Interviewer: What is the target, and where on it does the binder sit?

Designer: It is a response regulator receiver domain-containing protein from Consotaella; receiver domains are the switch modules of bacterial two-component signalling. The binder is a 63-residue minibinder that contacts the target through two helices. Everything we discuss is computed, not measured: a structure prediction model supplies the poses, and its interface score, not an experiment, ranks each design.

Interviewer: Here are the sequences we start from.
Target: MSLPIAPIFGRAGRQQSVSNMALIDQPGRPVVLVIDDDGAVRGSLQFSLELEGFETAVYADADEFFTGGAVPAMACVVVDYILPGLNGLELVERLRAEGSACPAILITSQPKASVRRKAAQLDVTIIEKPLLGNALVEEIKRSLETLSDRLVPVKALGSKA
Starting binder: GPIDLSKYNLTKKDKKILKKLEEKFLFERGEMKKEGASDSELDEATEDYYDIQKYMVTNMQEQ

A model of the two together, with the target as the first chain:
């Protein structure tokens, strides 16, 4: 088996997210990158998103995420606000400073006005906990569709002149 | 630990999702056993499964 199913449970599930994302350069295949220090949340999102057909990578904290290397061209980041070390908006801010414009979604409870303002400045959509229904999945789909439209070659869309 | 699903108001769709989660867990546990996983490693995976299941059921009740 050269392409094993991504494990969710136990040590293998927790460590897999760090492995090969740094080396992937696959601009046509969307990946959802999930950062949350709660293992049950990570595992539930990995399972639910893979059930919806997404390829996922999960990370317990910002260090794991940034050690994993560059974000793929077709990617969406889903990040919890409360993380060890730095918060989810600081993670996105650093990601932007490193040159990535990938869509980002912040999941959080009861965001204060300052958090809403900072998220808007970073063009980050907020989904409030608890994660009800399909709201997160639909926002991921919308974000990836928008990203896909931006990556279409200019020639294919006709002339801007 | 395990939760008693009969105490929750689960839709037919929710039950199908939870069954798929169980099938994924049983598949992974089987692969772990084939690769020589210790009892401690199997117990850890089982507790992860219960934690994930509980979290998902909680979200299903908030709808």
What does the site look like?

Designer: Mostly greasy. The target offers a loop from Leu3 to Arg11 with Phe9 prominent, a helix from Gly39 to Leu51, and a loop at Pro130 to Gly133. On the binder, helix 1 brings Leu21, Lys24 and Glu28, while helix 2 brings Ala45, Asp48, Tyr49, Ile52, Tyr55 and Met56. Phe9 touches many of these.

Interviewer: The first trial makes two substitutions in helix 2: alanine 45 to leucine and aspartate 48 to glutamate. What happens?

Designer: The pair is inferior by the score, so the baseline stays. Leu45 still touches Phe9, as Ala45 did. Asp48 had touched Phe9, hydrogen-bonded to the backbone of Gly10 and paired with Arg14; Glu48 keeps only a salt bridge, now to Arg11. Binder Glu28 also loses its hydrogen bonds to the backbone of Ile8 and Phe9. Perhaps the longer acid suits this spot less, but the trial can't separate the two changes.

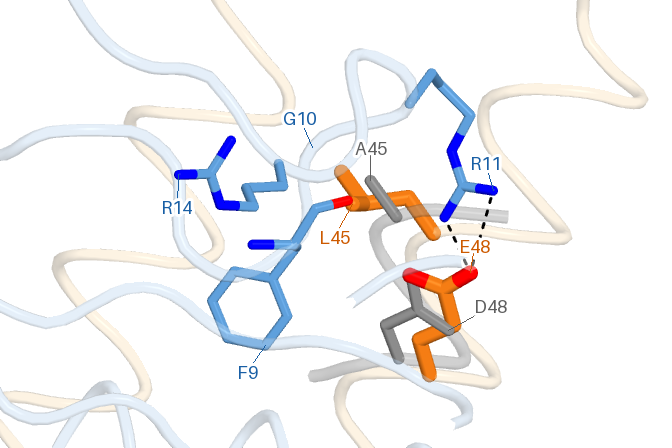
Alanine 45 to leucine and aspartate 48 to glutamate, with the old side chains gray, the new ones orange and target residues Phe9, Gly10, Arg11 and Arg14 blue. Dashes in these pictures mark polar contacts in a single prediction; only those that persist from model to model count as bonds in the text.

Interviewer: Next, asparagine 59 to leucine, near the end of helix 2?

Designer: Predicted binding is stronger, and leucine 59 joins the baseline. The contacts explain little: both side chains only graze the target's Pro130, Leu131 and Leu132, and binder Lys24 even loses its hydrogen bond to the backbone of Ala6. A plausible reason is that a greasy side chain suits a greasy loop better than a polar one.

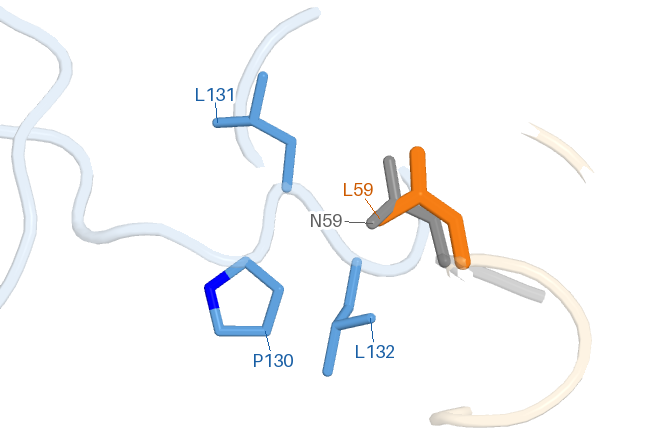
Asparagine 59 to leucine, beside target residues Pro130, Leu131 and Leu132.

Interviewer: Then isoleucine 17 to tyrosine, together with alanine 45 to tryptophan?

Designer: This one is predicted to be very harmful, and it is dropped. Before, Ile17 lightly met Phe47 and Ala45 lay against Phe9. Afterwards the model can't place the binder with confidence, so there are no new contacts to read. Added bulk may be the trouble, though which residue matters more is unknown.

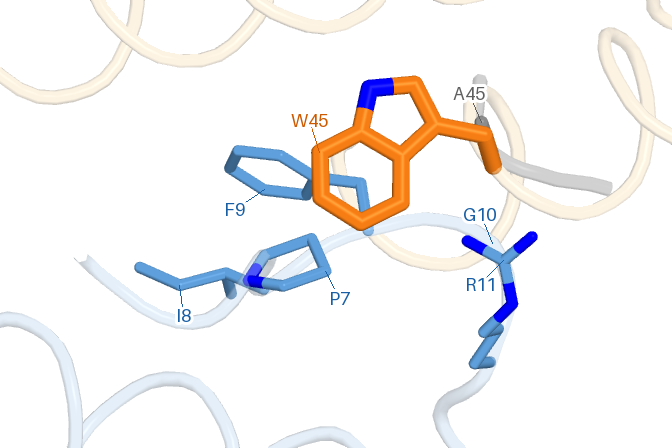
Alanine 45 to tryptophan, laid onto the earlier design's pose, with target residues Pro7, Ile8, Phe9, Gly10 and Arg11.

Interviewer: The next trial pairs lysine 24 to arginine in helix 1 with glutamate 62 to leucine in helix 2.

Designer: Together they outperform the baseline in silico, and both are carried forward. Lys24 lay against Ile8 and Phe9. Arg24 keeps Ile8, hydrogen-bonds to the backbone of Ala6 and forms a salt bridge with the target's Glu50. Glu62 touched Pro130; Leu62 touches Pro130 and Leu132. Both changes look chemically sensible, with charge meeting opposite charge and grease meeting grease, but the gain can't be divided between them.

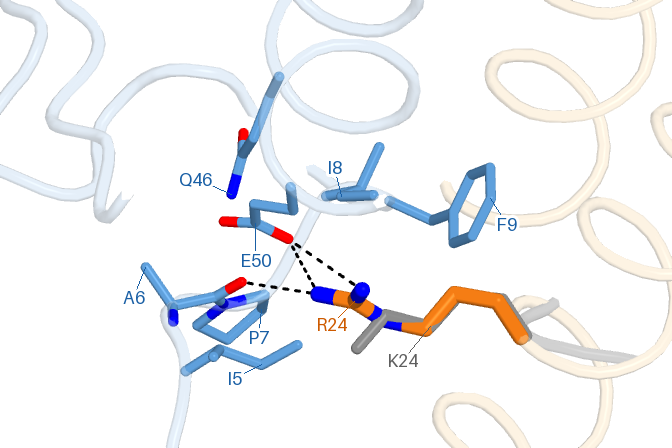
Lysine 24 to arginine, with target residues Ile5, Ala6, Pro7, Ile8, Phe9, Gln46 and Glu50.

Interviewer: Now alanine 45 to leucine returns, this time alone.

Designer: It is predicted to be harmless, neither gain nor loss, so alanine stays. Either side chain rests against Phe9. That casts more suspicion on glutamate 48 in the first trial, though the baseline has changed since then.

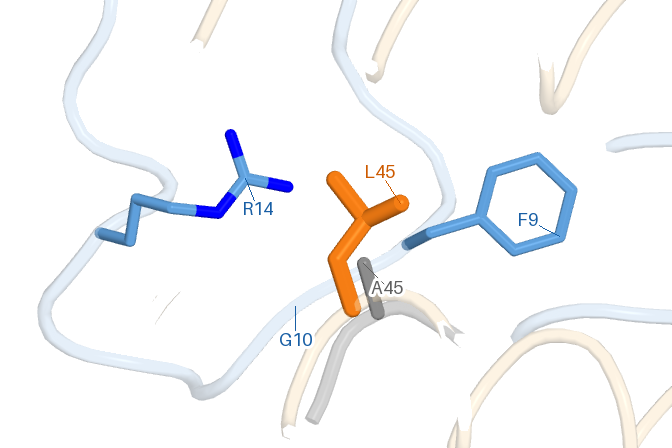
Alanine 45 to leucine on its own, with target residues Phe9, Gly10 and Arg14.

Interviewer: What about glutamate 28 to leucine, in helix 1?

Designer: Predicted affinity is lower, and the baseline holds. Glu28 touches Pro7, Ile8 and Phe9, and its side chain hydrogen-bonds to the backbone of Ile8 and Phe9. Leu28 retains only the contact with Ile8. Nearby, Arg24 loses its hydrogen bond to Ala6 and Asp48 loses its own to Gly10. The likely reason is that leucine can't replace glutamate's hydrogen bonds.

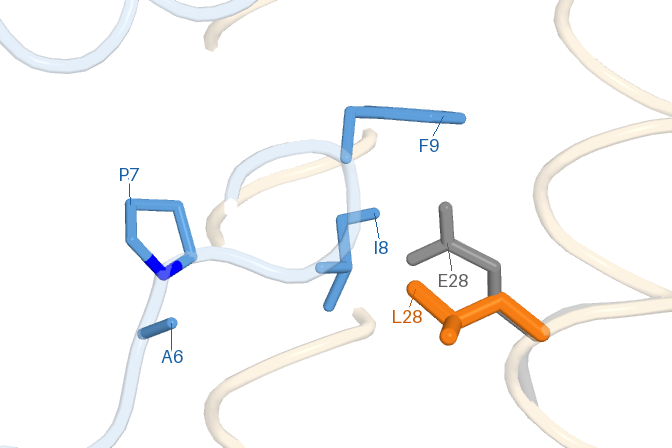
Glutamate 28 to leucine, with target residues Ala6, Pro7, Ile8 and Phe9.

Interviewer: Alanine 45 to methionine?

Designer: No real change by the score, so it isn't adopted. Met45 touches Phe9, just as alanine does; the extra length seems to be tolerated without adding anything.

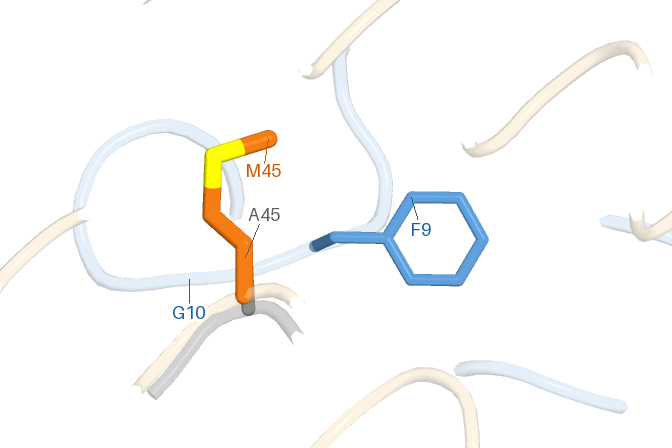
Alanine 45 to methionine, with target residues Phe9 and Gly10.

Interviewer: Next come glutamate 23 to aspartate and phenylalanine 27 to alanine, both in helix 1.

Designer: Predicted binding is about level, and the baseline is kept. Residue 23 has no steady contact in either form. Phe27 lies against the target's Leu3, and Ala27 loses that contact. Leu3 may therefore contribute little, unless the change at 23 hides a small cost.

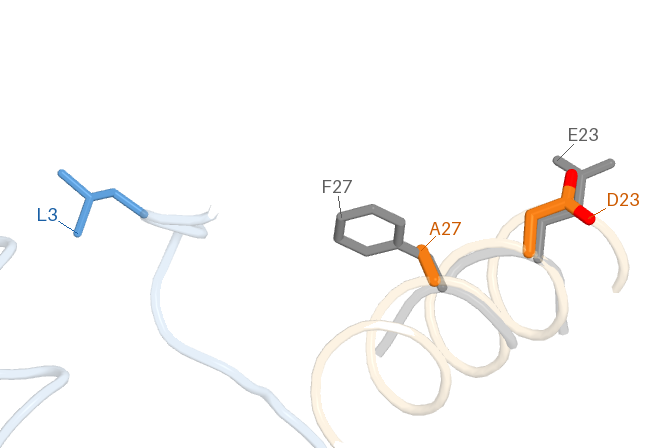
Phenylalanine 27 to alanine and glutamate 23 to aspartate, with target residue Leu3.

Interviewer: Alanine 45 to methionine comes back, joined by isoleucine 52 to tyrosine in helix 2.

Designer: The pair is far inferior by the score and is discarded. Methionine 45 alone was neutral on this same baseline, so tyrosine 52 is the likely culprit. Ile52 touches Phe9, Ala40, Gly43 and Ser44. Tyr52 loses Ser44 but gains a hydrogen bond to the backbone of Ile8, which evidently doesn't compensate. The bigger ring may simply fit poorly here.

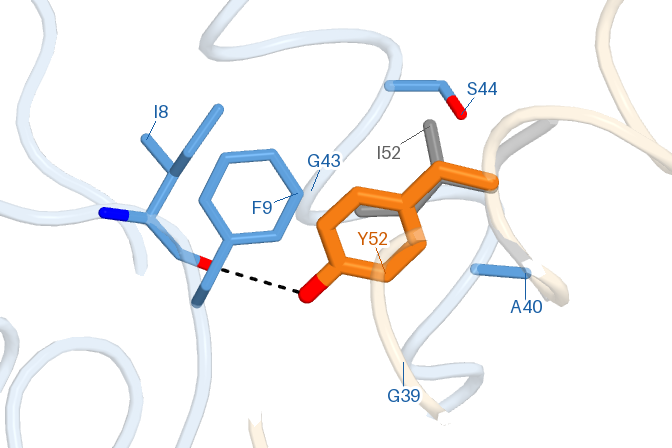
Isoleucine 52 to tyrosine, with target residues Ile8, Phe9, Gly39, Ala40, Gly43 and Ser44.

Interviewer: Arginine 24 to asparagine, with tyrosine 55 to phenylalanine?

Designer: It badly underperforms in silico, and the baseline stands. Arg24 had its bond to Ala6, its contact with Ile8 and its salt bridge to Glu50; Tyr55 touched Ala40, Val41 and Ser44. The new pose is too uncertain to interpret. Asparagine has no charge to offer Glu50, which may matter, but tyrosine 55 changes too.

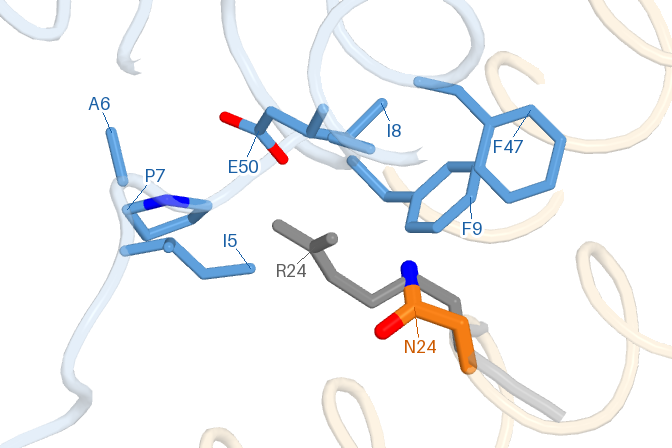
Arginine 24 to asparagine, laid onto the earlier design's pose, with target residues Ile5, Ala6, Pro7, Ile8, Phe9, Phe47 and Glu50.

Interviewer: The same asparagine 24 now appears with methionine 32 to aspartate, also in helix 1.

Designer: Again, predicted binding is much weaker, and neither change is kept. The binder shifts on the target, Asn24 has no lasting contact, and Lys20 loses Phe47. Met32 only brushed Phe9, and Asp32 finds nothing steady. Asparagine 24 is common to two large losses, which points to it without proving the case.

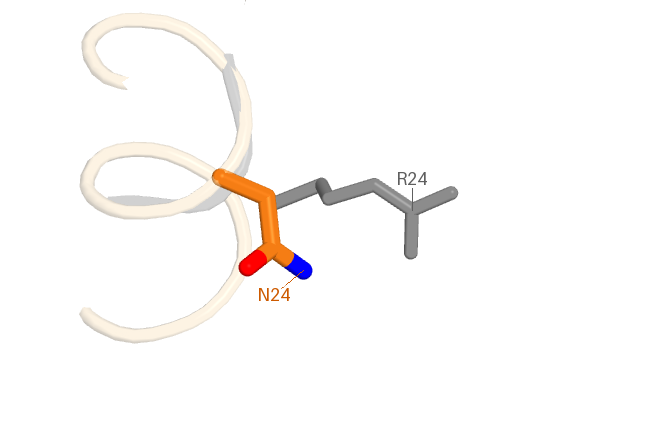
Arginine 24 to asparagine, with the old binder laid onto the new pose and no target residue close enough to be drawn.

Interviewer: Isoleucine 52 to leucine is a gentler change. Does it pass?

Designer: No, it is predicted to be harmful, though less so than the trial with tyrosine 52. Leu52 still meets Phe9, Gly43 and Ser44 but loses Ala40. Leu21 also loses Phe9, and Met56 loses Ser44. The two side chains are equally greasy, so shape is the probable difference.

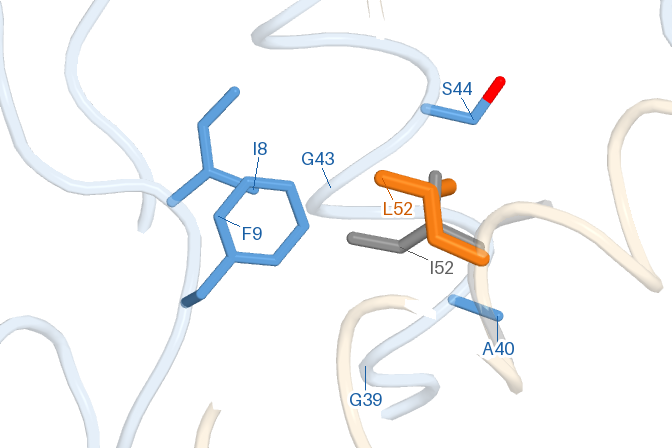
Isoleucine 52 to leucine, with target residues Ile8, Phe9, Gly39, Ala40, Gly43 and Ser44.

Interviewer: Then leucine 21 to histidine, with tyrosine 49 to leucine?

Designer: Predicted affinity is far lower, and the baseline is unchanged. Leu21 touches Phe9 and Phe47, while Tyr49 touches Phe9. With both replaced, no trustworthy pose emerges. A more polar residue at 21 may be unwelcome between two phenylalanines, but this pair alone can't show it.

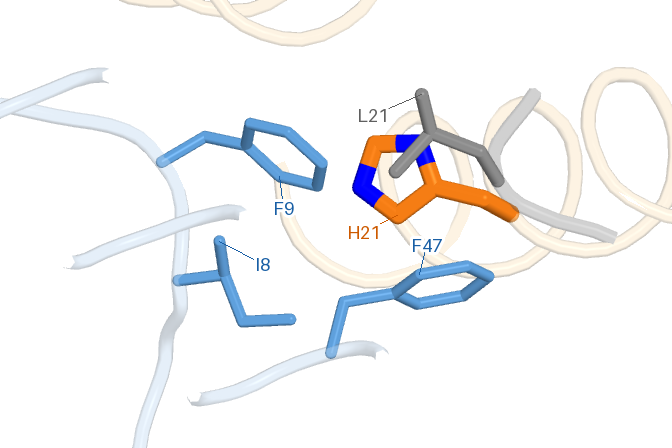
Leucine 21 to histidine, laid onto the earlier design's pose, with target residues Ile8, Phe9 and Phe47.

Interviewer: Glutamate 44 to leucine and methionine 56 to leucine, both in helix 2?

Designer: Together they are predicted to be harmless, and they are not adopted. Glu44 gives up its salt bridge with Arg11, and Leu44 merely grazes Gly10. Leu56 keeps Met56's contacts with Ser44 and Phe47, while Ile17 gains Phe47. The salt bridge may be worth little, or its loss may be offset elsewhere.

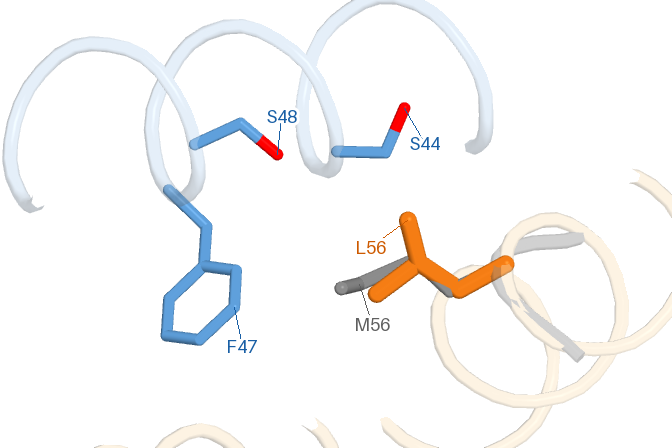
Methionine 56 to leucine, with target residues Ser44, Phe47 and Ser48.

Interviewer: Leucine 21 to glutamate, by itself?

Designer: This is strongly harmful by prediction, and it is rejected. Leu21's contacts with Phe9 and Phe47 give way to a pose the model can't settle. Here the loss belongs to position 21 alone, and a charged side chain is probably a poor partner for two aromatic rings.

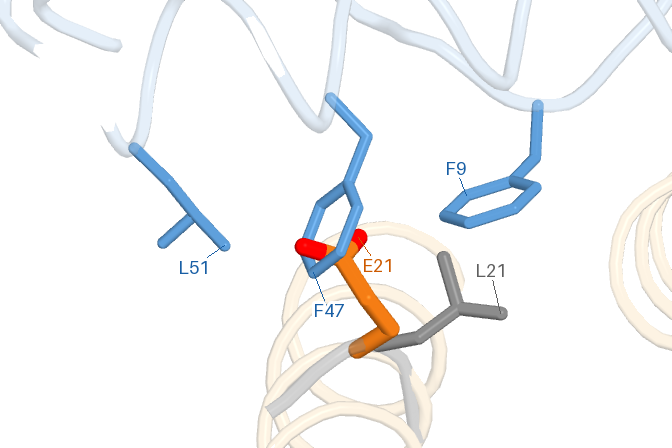
Leucine 21 to glutamate, laid onto the earlier design's pose, with target residues Phe9, Phe47 and Leu51.

Interviewer: And lysine 20 to asparagine, with aspartate 48 to leucine?

Designer: The pair is greatly inferior by the score, so the baseline remains. The binder shifts. Asn20 loses Lys20's contact with Phe47; Leu48 still touches Phe9 but lacks Asp48's hydrogen bond to the backbone of Gly10. Leu21 loses Phe9 as well. Losing that hydrogen bond may hurt, but the blame is shared with position 20.

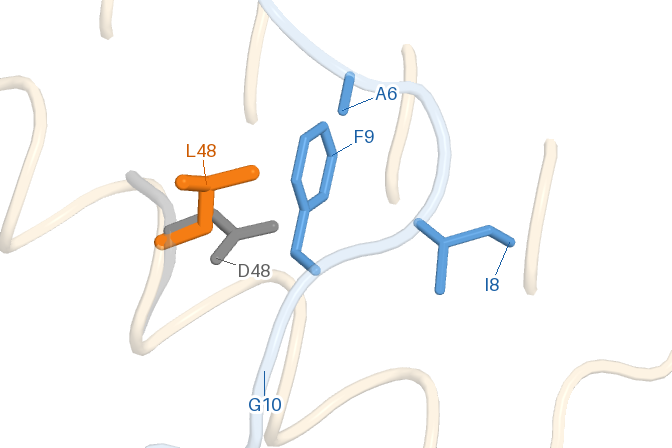
Aspartate 48 to leucine, with the old binder laid onto the new pose and target residues Ala6, Ile8, Phe9 and Gly10.

Interviewer: Which design ends up best overall?

Designer: The baseline set by arginine 24 and leucine 62, which also carries leucine 59. It is predicted to be far superior to the starting design, with a confident modelled interface.
Best design: GPIDLSKYNLTKKDKKILKKLEERFLFERGEMKKEGASDSELDEATEDYYDIQKYMVTLMQLQ

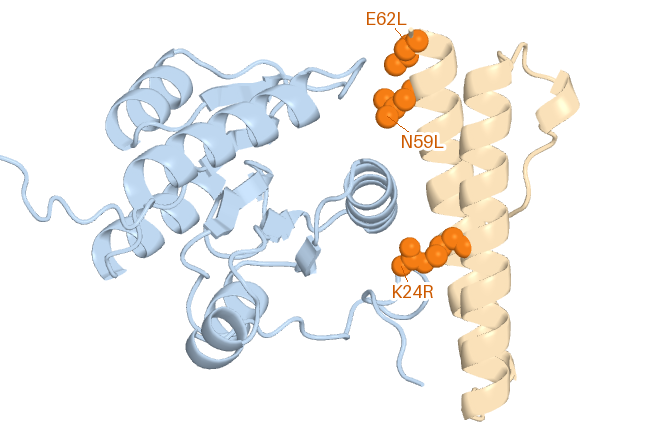
The whole final complex, with the target pale blue, the binder pale orange and the side chains that differ from the start shown as orange spheres.

Interviewer: So what does this target want from a binder?

Designer: The predictions favor a greasy core around Phe9 and Phe47, framed by a few well-placed polar groups. Keep leucine at 21; glutamate there fails alone, and histidine fails in a pair. Keep isoleucine at 52, since leucine is worse and tyrosine appears worse still. Keep glutamate at 28, where its side chain reaches the loop backbone. Aspartate at 48 seems to do a similar job at Gly10, though its replacements were only tried in pairs.

At 24, arginine looks best, reaching Ala6 and Glu50; asparagine sits in two failures, never alone. Near Pro130 and Leu132, leucines at 59 and 62 are favored, with the second less certain because it arrived alongside arginine 24. Position 45 is forgiving: alanine, leucine and methionine score alike, while tryptophan was only tried in a failing pair. Positions 27 and 44 may also have room to vary. Above all, the predictions advise against putting charge at 21 or bulk at 52, and against trading the polar contacts at 28 for grease.